Side-chain recognition between a minibinder and ALG13

A protein surface that mixes hydrocarbon with charge poses a chemical problem: a partner must cover the nonpolar groups while compensating any polar group it takes away from water. The site considered here, on the UDP-N-acetylglucosamine transferase subunit ALG13 from Gammaproteobacteria, is such a surface. Its helices and loops present methionine, isoleucine and phenylalanine among polar and charged side chains. All structures and binding effects described here are computed, not measured.

Target sequence: MIFLTTGTQLPFDRLVEALDRWAEVNKECPVFGQIGPGSYKPRHFTFTQWLSPSEYAEHFSKARIVVSHVGMGTIISGLEAGKPLVLMPRLASLGEHRNDHQLGSAEKFSHHASIDIVQDHAALCEKLSIRRQQLESSGVESVSLETSPQLIEKIQQFIEGS

Starting sequence of the 78-residue helical minibinder: MNKAVKLFLEELYKIAEKTKDEDDKELFIDWVEEIKNTLKRDPKSFPYYKDKVILFVRDFLGFTEDAEKLKEFFEKHL

In silico complex, binder last:
């Protein structure tokens, strides 16, 4: 199962549509989306505008892969849960955010083994294919990360600009 | 939104302003704005954010004193 979350404040129709196109040809993989105030309505997966934090945590826990924008809340939750993150930065040139800070921070995250950065539908499909194949091979379950040395190491690399 | 939550959010903005990297500061501010909007909609979710934010401030940013202050604030107002 894939969980899409785009934050609650800004539309991200480009990402929602990119995942909808992927879901159309990958019907065997369930997708659930939290799409915020976006105007694009996906046709090939179930969605909602808003989730409570408990509902968000439940979807996040059940997901094998999380697709999102470059948001700090999503990144922390994904690293805590040991979930692969496929992230698309919002772009100011497309009116998706007031500035390009998500794009500016994205490079730092691209060095993390559990994080993929994608710019378009083609890249999204490629990374989803790779991550799904890895999960089929490994069968690894999530672990608690509040005390995990791996989480602490990943956070330190982010702070230092790894 | 109640007074305790507002004070908590004000402390988060102060901590964000101490972040040196401008892109990372903006990411943290965006997260604080998302928390604020969530708490307007679902005030009972305040405890959910406590653990995540305190962990982030202490271990991610290294602001141990600020993290302890947030923890004490939360214990007084739960």

Each mutant is made from the current lead, the best-ranked design so far, and compared with it. Target residues are always marked as such; all others belong to the binder.

1. D30→N and F60→D alter the starting design, in which D30 hydrogen-bonds to target H97 and H101 and F60 rests against target I155 and I159. The mutant ranks far lower. It yields no reliable pose, so its contacts are unknown. Placing a carboxylate against isoleucines is a likely cost, although the loss of charge at position 30 may contribute.

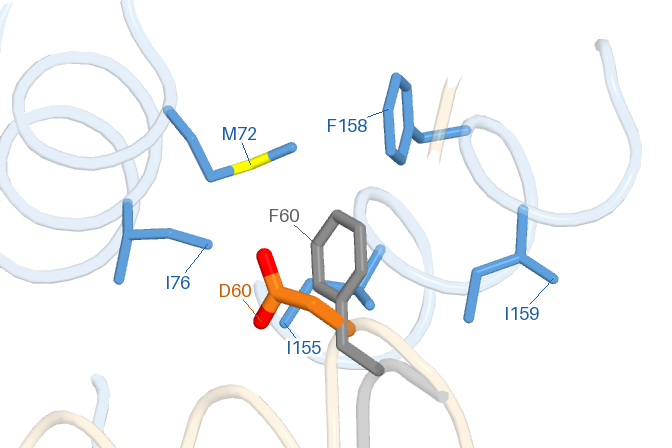
F60→D, laid onto the earlier design's pose, near target I155, F158 and I159, with the old side chain gray, the new one orange and target residues blue. Each close-up shows one of several predicted models, with close polar atoms joined by dashes; the text follows the consensus of the predictions, so the two can differ.

2. D23→L, E34→N and D59→H replace three acids. D23 lies against target H101 and G104, while E34 only grazes the target loop around T8, and D59 target Q156. The ranking is essentially unchanged, and the starting design remains the current lead. L23 keeps the old contacts and adds target K108, N34 hydrogen-bonds to target T8, and H59 meets target I152. Additional contacts evidently need not strengthen predicted binding.

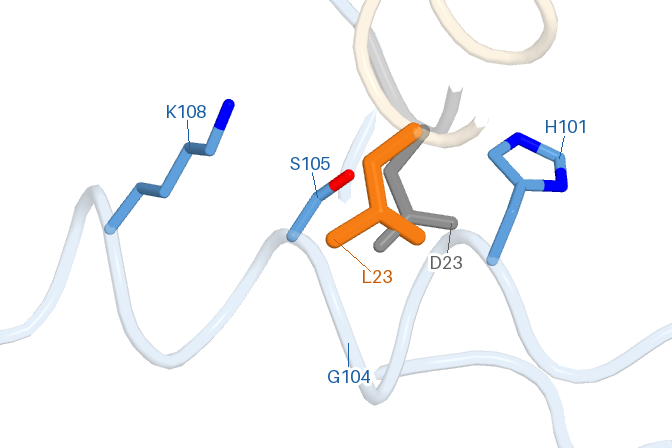
D23→L beside target H101, G104, S105 and K108.

3. T19→I changes a loop residue with no steady partner, and D24→L replaces a second-helix acid that hydrogen-bonds to target S105 and forms a salt bridge with target K108. Predicted binding is stronger, and this mutant becomes the current lead. I19 has no steady contact either, and L24 only brushes target M72 and S105. Elsewhere, D23 gains a backbone hydrogen bond to target S105, and F60 reaches target L79. Possibly the aspartate's bonds do not repay the cost of shedding its water, but neither substitution is tested alone.

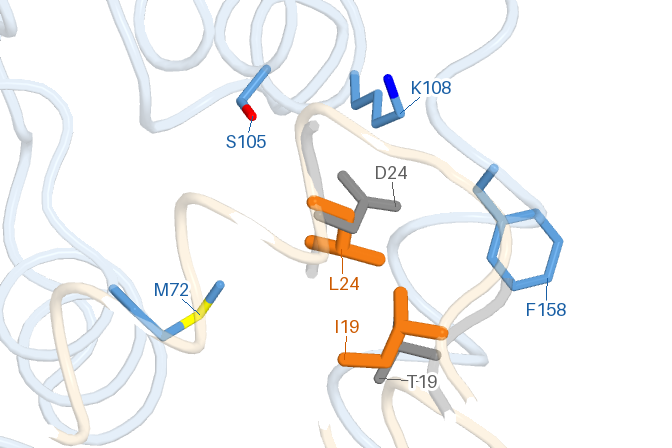
D24→L and T19→I with target M72, S105, K108 and F158.

4. In D23→H with K52→Y, the outgoing aspartate touches target H101, G104 and S105, and the lysine touches target I76 and pairs with target E80. This mutant ranks far worse. H23 hydrogen-bonds to target H101, while D30 loses its own bond to that histidine. Y52 lies against target I76 and E80 without a salt bridge. The two rings may disturb their polar surroundings, though their shares cannot be separated.

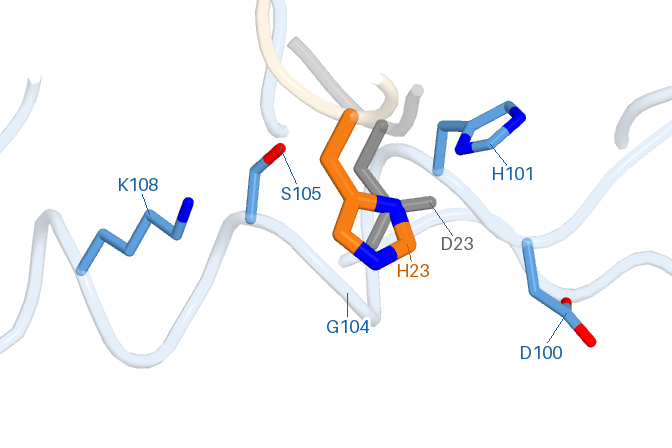
D23→H among target D100, H101, G104, S105 and K108.

5. L55→K and D59→L fall in the third helix, where L55 makes only glancing contact with target I76 and E80, and D59 with target Q150. The mutant ranks higher, and both substitutions are carried forward. K55 forms a salt bridge with target E80, and L59 makes a backbone hydrogen bond to target Q156. The binder's loop also settles on the target's C-terminal end: I19 touches target I159, and K20 bonds to it backbone to backbone while contacting target E160. Charge complementarity and this loop contact plausibly both help.

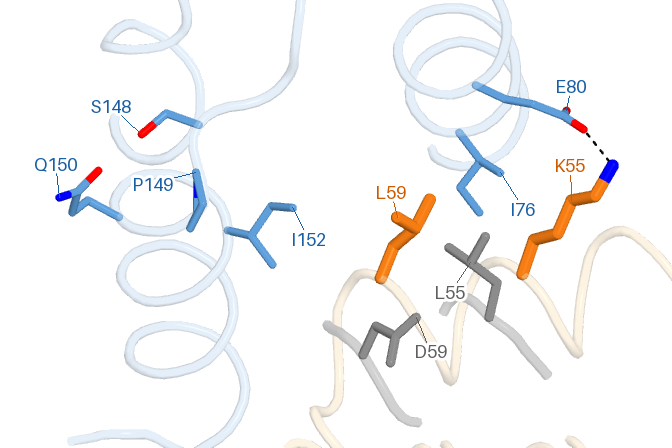
D59→L and L55→K near target I76, E80, Q150 and I152.

6. K6→R lies in the first helix, without steady target contact, whereas W31→Y replaces an indole that covers target M72, G73 and I76. Predicted binding weakens. Y31 reaches the same residues, but packing is lost between I19 and target I159, L27 and target V70, and K55 and target E80. Glycine leaves room on a helix surface, which tryptophan probably fills better than the smaller tyrosine.

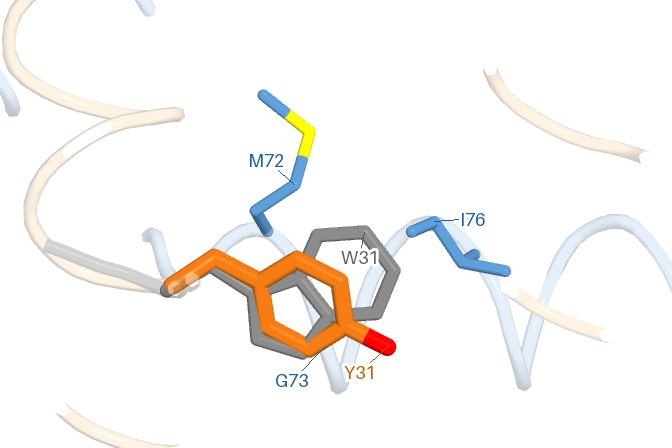
W31→Y against target M72, G73 and I76.

7. L24→R is paired with F28→L. In the current lead, L24 nestles among target S105, K108, F109, F158 and I159, while F28 hardly reaches target M72. The result ranks far lower. R24 hydrogen-bonds to the backbone of target F158 but brings its positive charge close to target K108. L28 has no steady contact, and K20 loses its hold on target I159 and E160. Repulsion within a largely nonpolar pocket is the likeliest explanation.

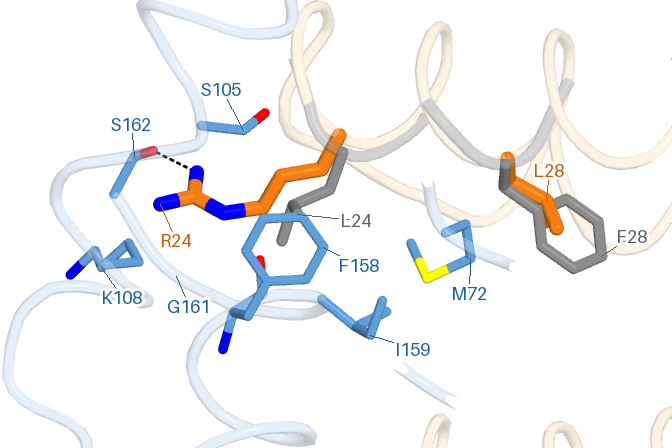
L24→R and F28→L with target M72, S105, K108, F158 and I159.

8. W31→M removes the ring lying over target M72, G73 and I76, and L59→Y changes a residue whose backbone bonds to target Q156. Predicted binding is much weaker. M31 retains only target M72, and L24 loses target K108 and F109. Y59 keeps the backbone bond and adds target L145 and I152. Those additions apparently cannot make up for replacing a broad ring with a narrow, flexible chain.

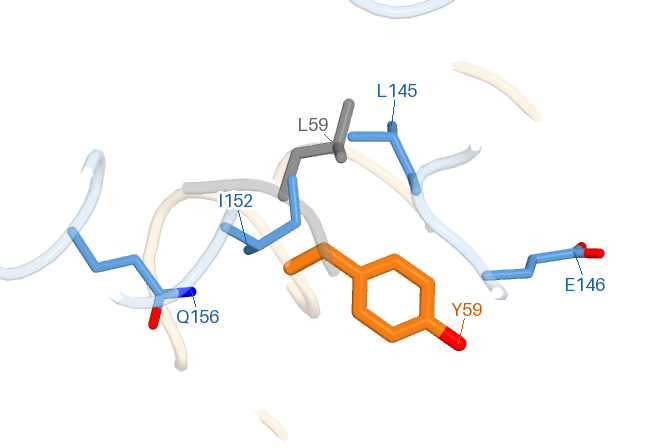
L59→Y near target L145, E146, I152 and Q156.

9. D21→E lengthens a loop acid that pairs with target K108 and shares a backbone hydrogen bond with target I159; S45→D changes a serine resting on target P53. The mutant ranks worse. D45 still touches the proline, but E21 trades its predecessor's interactions for contact with target F158, and I19 and K20 release target I159. An extra methylene may be enough to put the loop out of register.

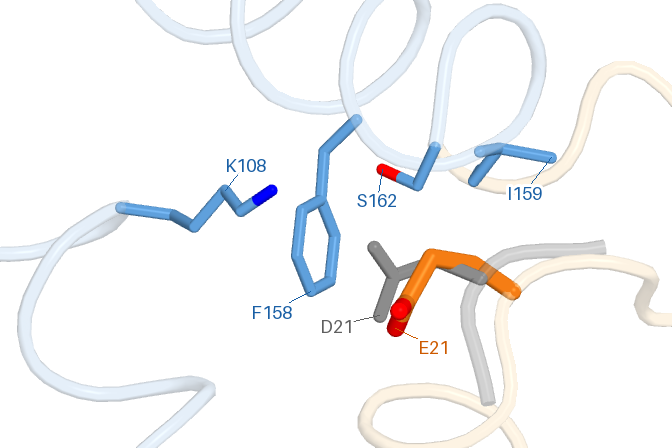
D21→E beside target K108, F158, I159 and S162.

10. L27→Q and F60→W alter two hydrophobic contacts, the leucine's with target V70, M72 and H101 and the phenylalanine's with target I76, I155 and I159. Together they rank lower than the current lead. Q27 hydrogen-bonds to target S105 and the backbone of target V70 and M72. W60 gains target L79 and I152 but loses target I159, as does the binder's loop. Burying an amide may cost more than its bonds return, or the larger ring may fit poorly.

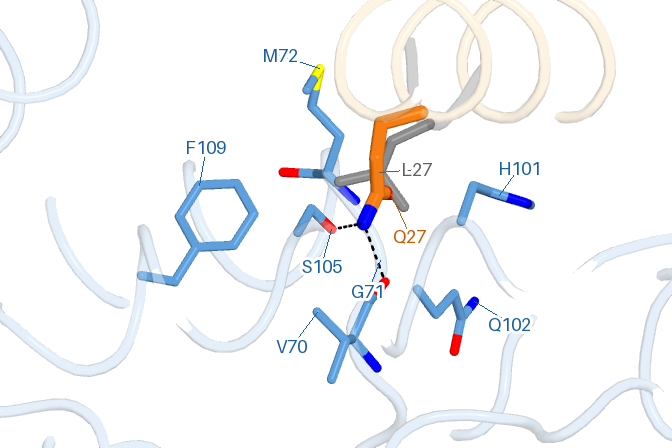
L27→Q among target V70, M72, H101 and S105.

11. A4→G and L9→K in the first helix accompany H77→Y near the binder's end; none of the original residues touches the target steadily. Predicted binding is weaker. The new residues make no steady contact either, yet I19 and K20 lose target I159, and L24 loses target F158. Direct contacts do not explain this. Glycine's low helix propensity, or lysine in place of leucine, might loosen the fold.

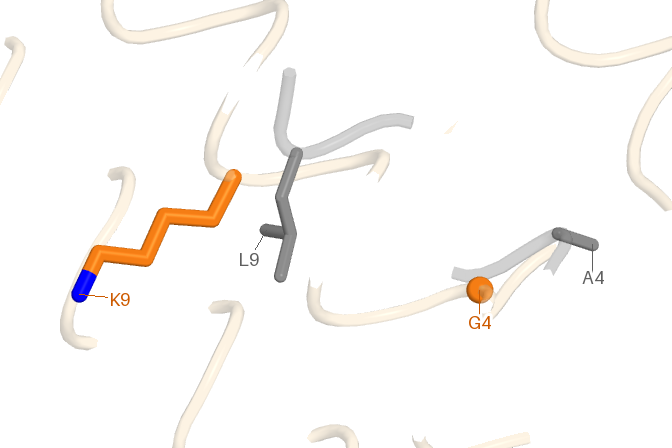
A4→G and L9→K, with no target residue close enough to draw.

12. L27→H replaces the leucine against target V70, M72 and H101, and E33→T an acid that skims target Q9. This pair ranks far worse. H27 keeps those neighbors, adds target Q102 and hydrogen-bonds to target S105, while T33 rests on target Q9. The contacts of I19 and K20 with target I159 disappear. As with glutamine, a polar group at position 27 seems a poor exchange for hydrocarbon, even when it finds a partner.

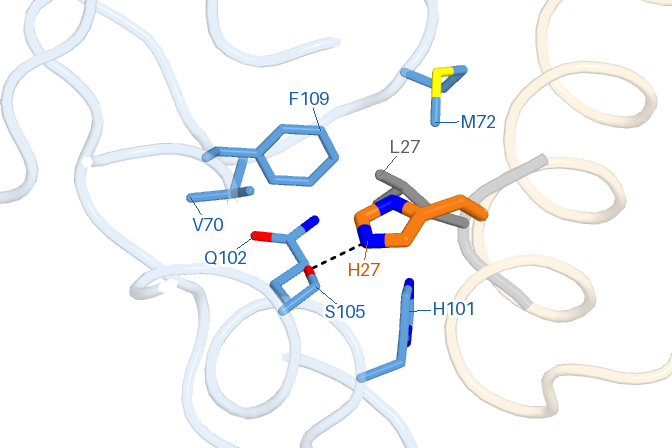
L27→H with target V70, M72, H101, Q102 and S105.

13. L27→A, W31→Y and N37→D come together. L27 and W31 both lean on target M72 and nearby residues, and N37 hydrogen-bonds to target Q9. The mutant ranks lower. Y31 and D37 preserve their predecessors' contacts, but A27 scarcely reaches target M72 and H101, and F60 loses target I159. Alanine probably leaves a gap, though the tyrosine, also present in mutant 6, may share responsibility.

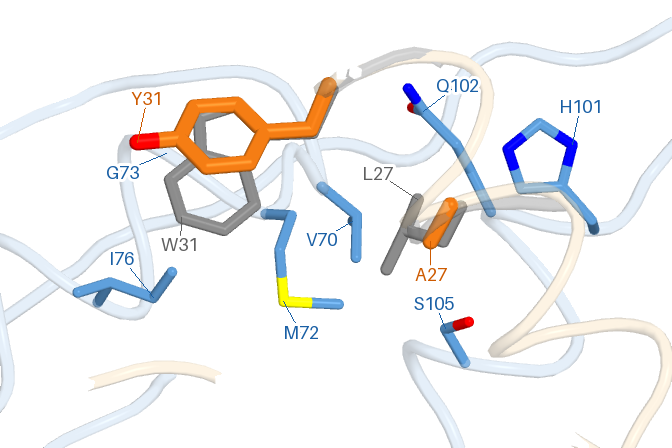
L27→A and W31→Y near target V70, M72, G73, I76 and H101.

14. D23→I and E26→H remove two acids lying against target H101. D23 also contacts target G104 and S105, while E26 forms a salt bridge with target R98 and a hydrogen bond with target N99. Weaker predicted binding follows. I23 sits against target S105 and K108, H26 keeps only target H101, and the loop loses target I159 and E160. Since mutant 2 tolerates leucine at position 23, the lost polar interactions of E26 are the more likely cause.

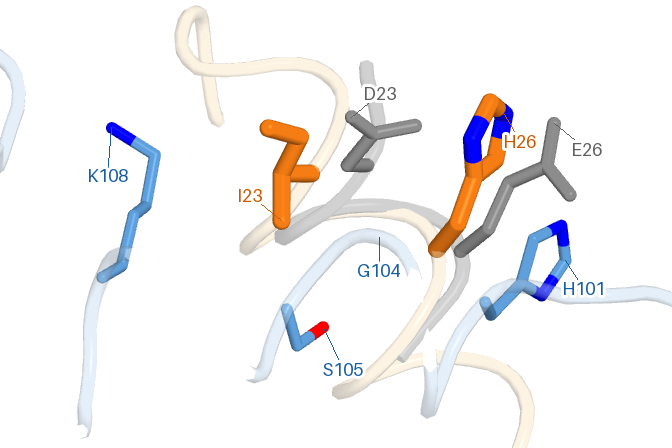
D23→I and E26→H, with the old binder laid onto the new pose, near target H101, G104, S105 and K108.

15. R58→Q, L59→Q and L61→I cluster in the third helix. R58 has no steady partner, L59 bonds through its backbone to target Q156, and L61 lightly touches target Q156, I159 and E160. The combination ranks worse. Q58 remains unengaged, Q59 keeps the backbone bond, and I61 meets target I159 while F60 loses it. L27 also parts from target V70. A shift in packing may be responsible, but the contacts single out no substitution.

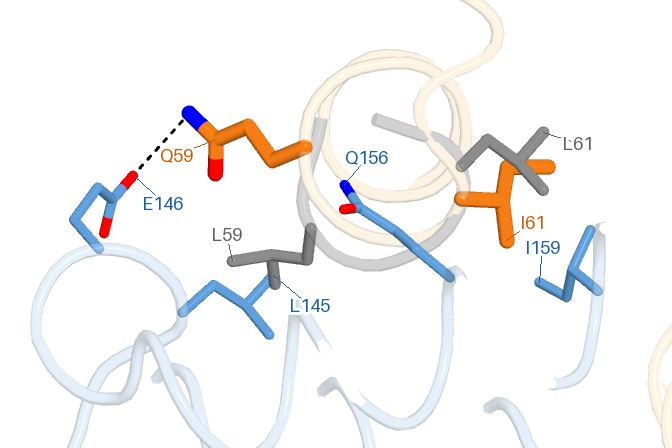
L59→Q and L61→I with target L145, E146, Q156 and I159.

16. I19→R, E26→D and N37→L affect, respectively, a contact with target I159, interactions with target R98, N99 and H101, and a hydrogen bond to target Q9. Predicted binding is weaker than for the current lead. D26 preserves the glutamate's interactions, but R19 only skirts target I159 and S162, K20 loses its backbone bond, and L37 touches target Q9 without bonding. The loosened loop and the missing amide are both plausible costs.

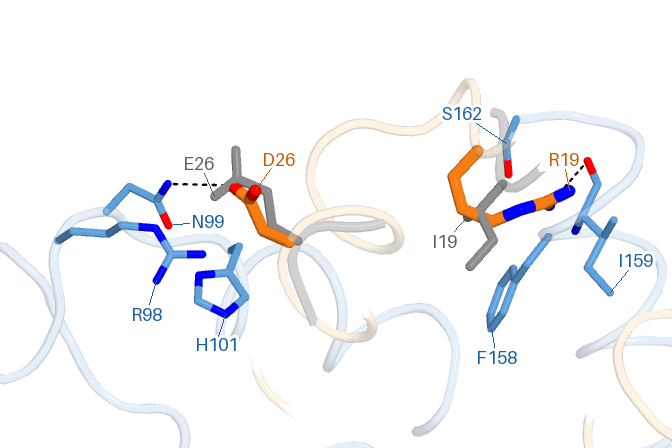
E26→D and I19→R near target R98, N99, H101, I159 and S162.

17. D23→L, at the contact with target H101, G104 and S105, is now combined with W31→Q, at the patch formed by target M72, G73 and I76. The mutant ranks far lower. L23 touches the same residues as in mutant 2. Q31 hydrogen-bonds to the backbone of target G73 but gives up the indole's packing, and the loop loses target I159 and E160. Given the earlier tolerance of L23, losing tryptophan is probably the main cause.

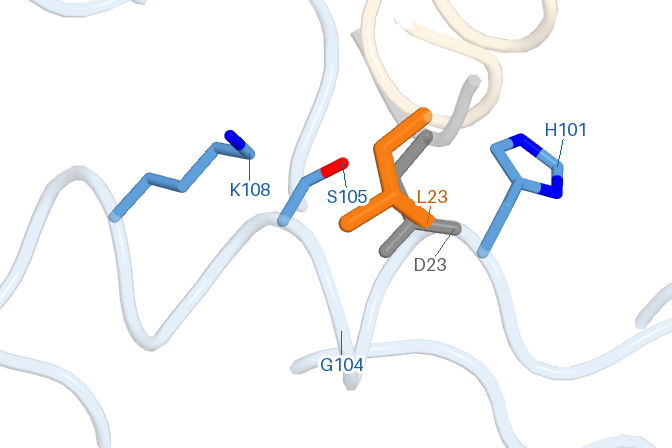
D23→L alongside target H101, G104, S105 and K108.

18. K52→Q, R58→K and F63→E replace a lysine paired with target E80, an arginine without steady contact, and a loop phenylalanine that just reaches target E160. The mutant ranks higher and becomes the current lead. Q52 hydrogen-bonds to target S77, while K58 and E63 have no steady partners. K20 shifts its backbone bond from target I159 to target F158, and T38 leaves target P53. Because K55 still pairs with target E80, the charge at position 52 may be redundant, though the gain cannot be assigned to one substitution.

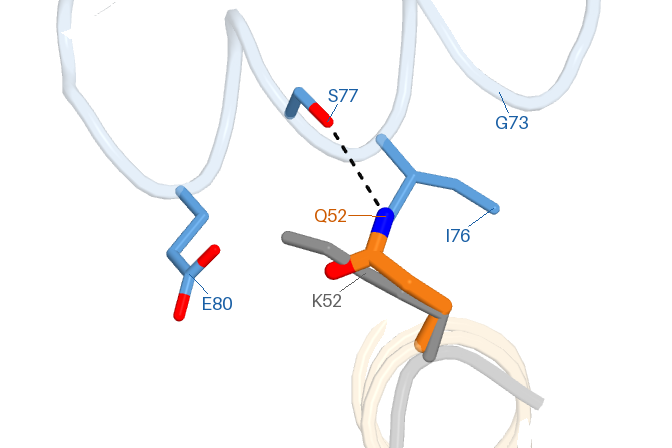
K52→Q beside target G73, I76, S77 and E80.

Mutant 18 is the best design overall and ranks far higher than the start. It carries T19→I, D24→L, K52→Q, L55→K, R58→K, D59→L and F63→E, and its interface is predicted with confidence.

Final sequence: MNKAVKLFLEELYKIAEKIKDEDLKELFIDWVEEIKNTLKRDPKSFPYYKDQVIKFVKLFLGETEDAEKLKEFFEKHL

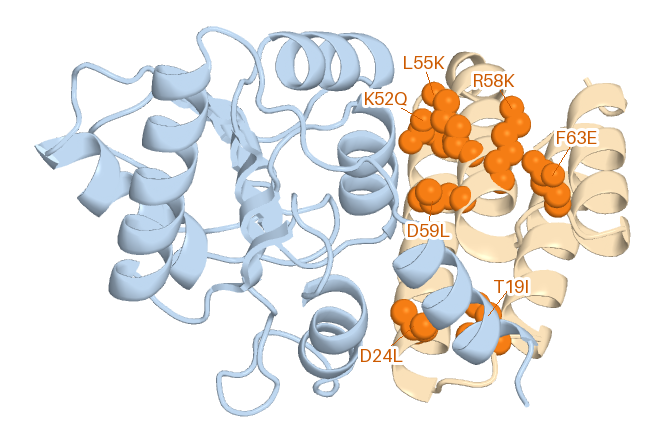
The final complex, with the target pale blue, the binder pale orange and side chains that differ from the start as orange spheres.

The predictions favor a hydrophobic center built from the binder's second and third helices, although combined substitutions make each positional preference an inference. Leucine suits position 24, beside target F109 and F158, and position 27, against target V70, M72 and H101. Tryptophan at 31 covers target M72, G73 and I76. F56 adjoins that patch, and F60 extends the cover to target L79, F109 and I155.

Around this center, the favored design matches polar partners: D21 with target K108, E26 and D30 with target R98, K55 with target E80, and the amides N37 and Q52 with target Q9 and S77. A nonpolar residue at 19 and the backbone of K20 hold the loop against the target's C-terminal end, a contact that many lower-ranked mutants lose.

The predictions disfavor charge at 24 or 60, polar or very small side chains at 27, smaller replacements for W31, a longer acid at 21, and changes that may loosen the first helix. In these models, new hydrogen bonds at the center are a poor trade for well-fitted nonpolar side chains.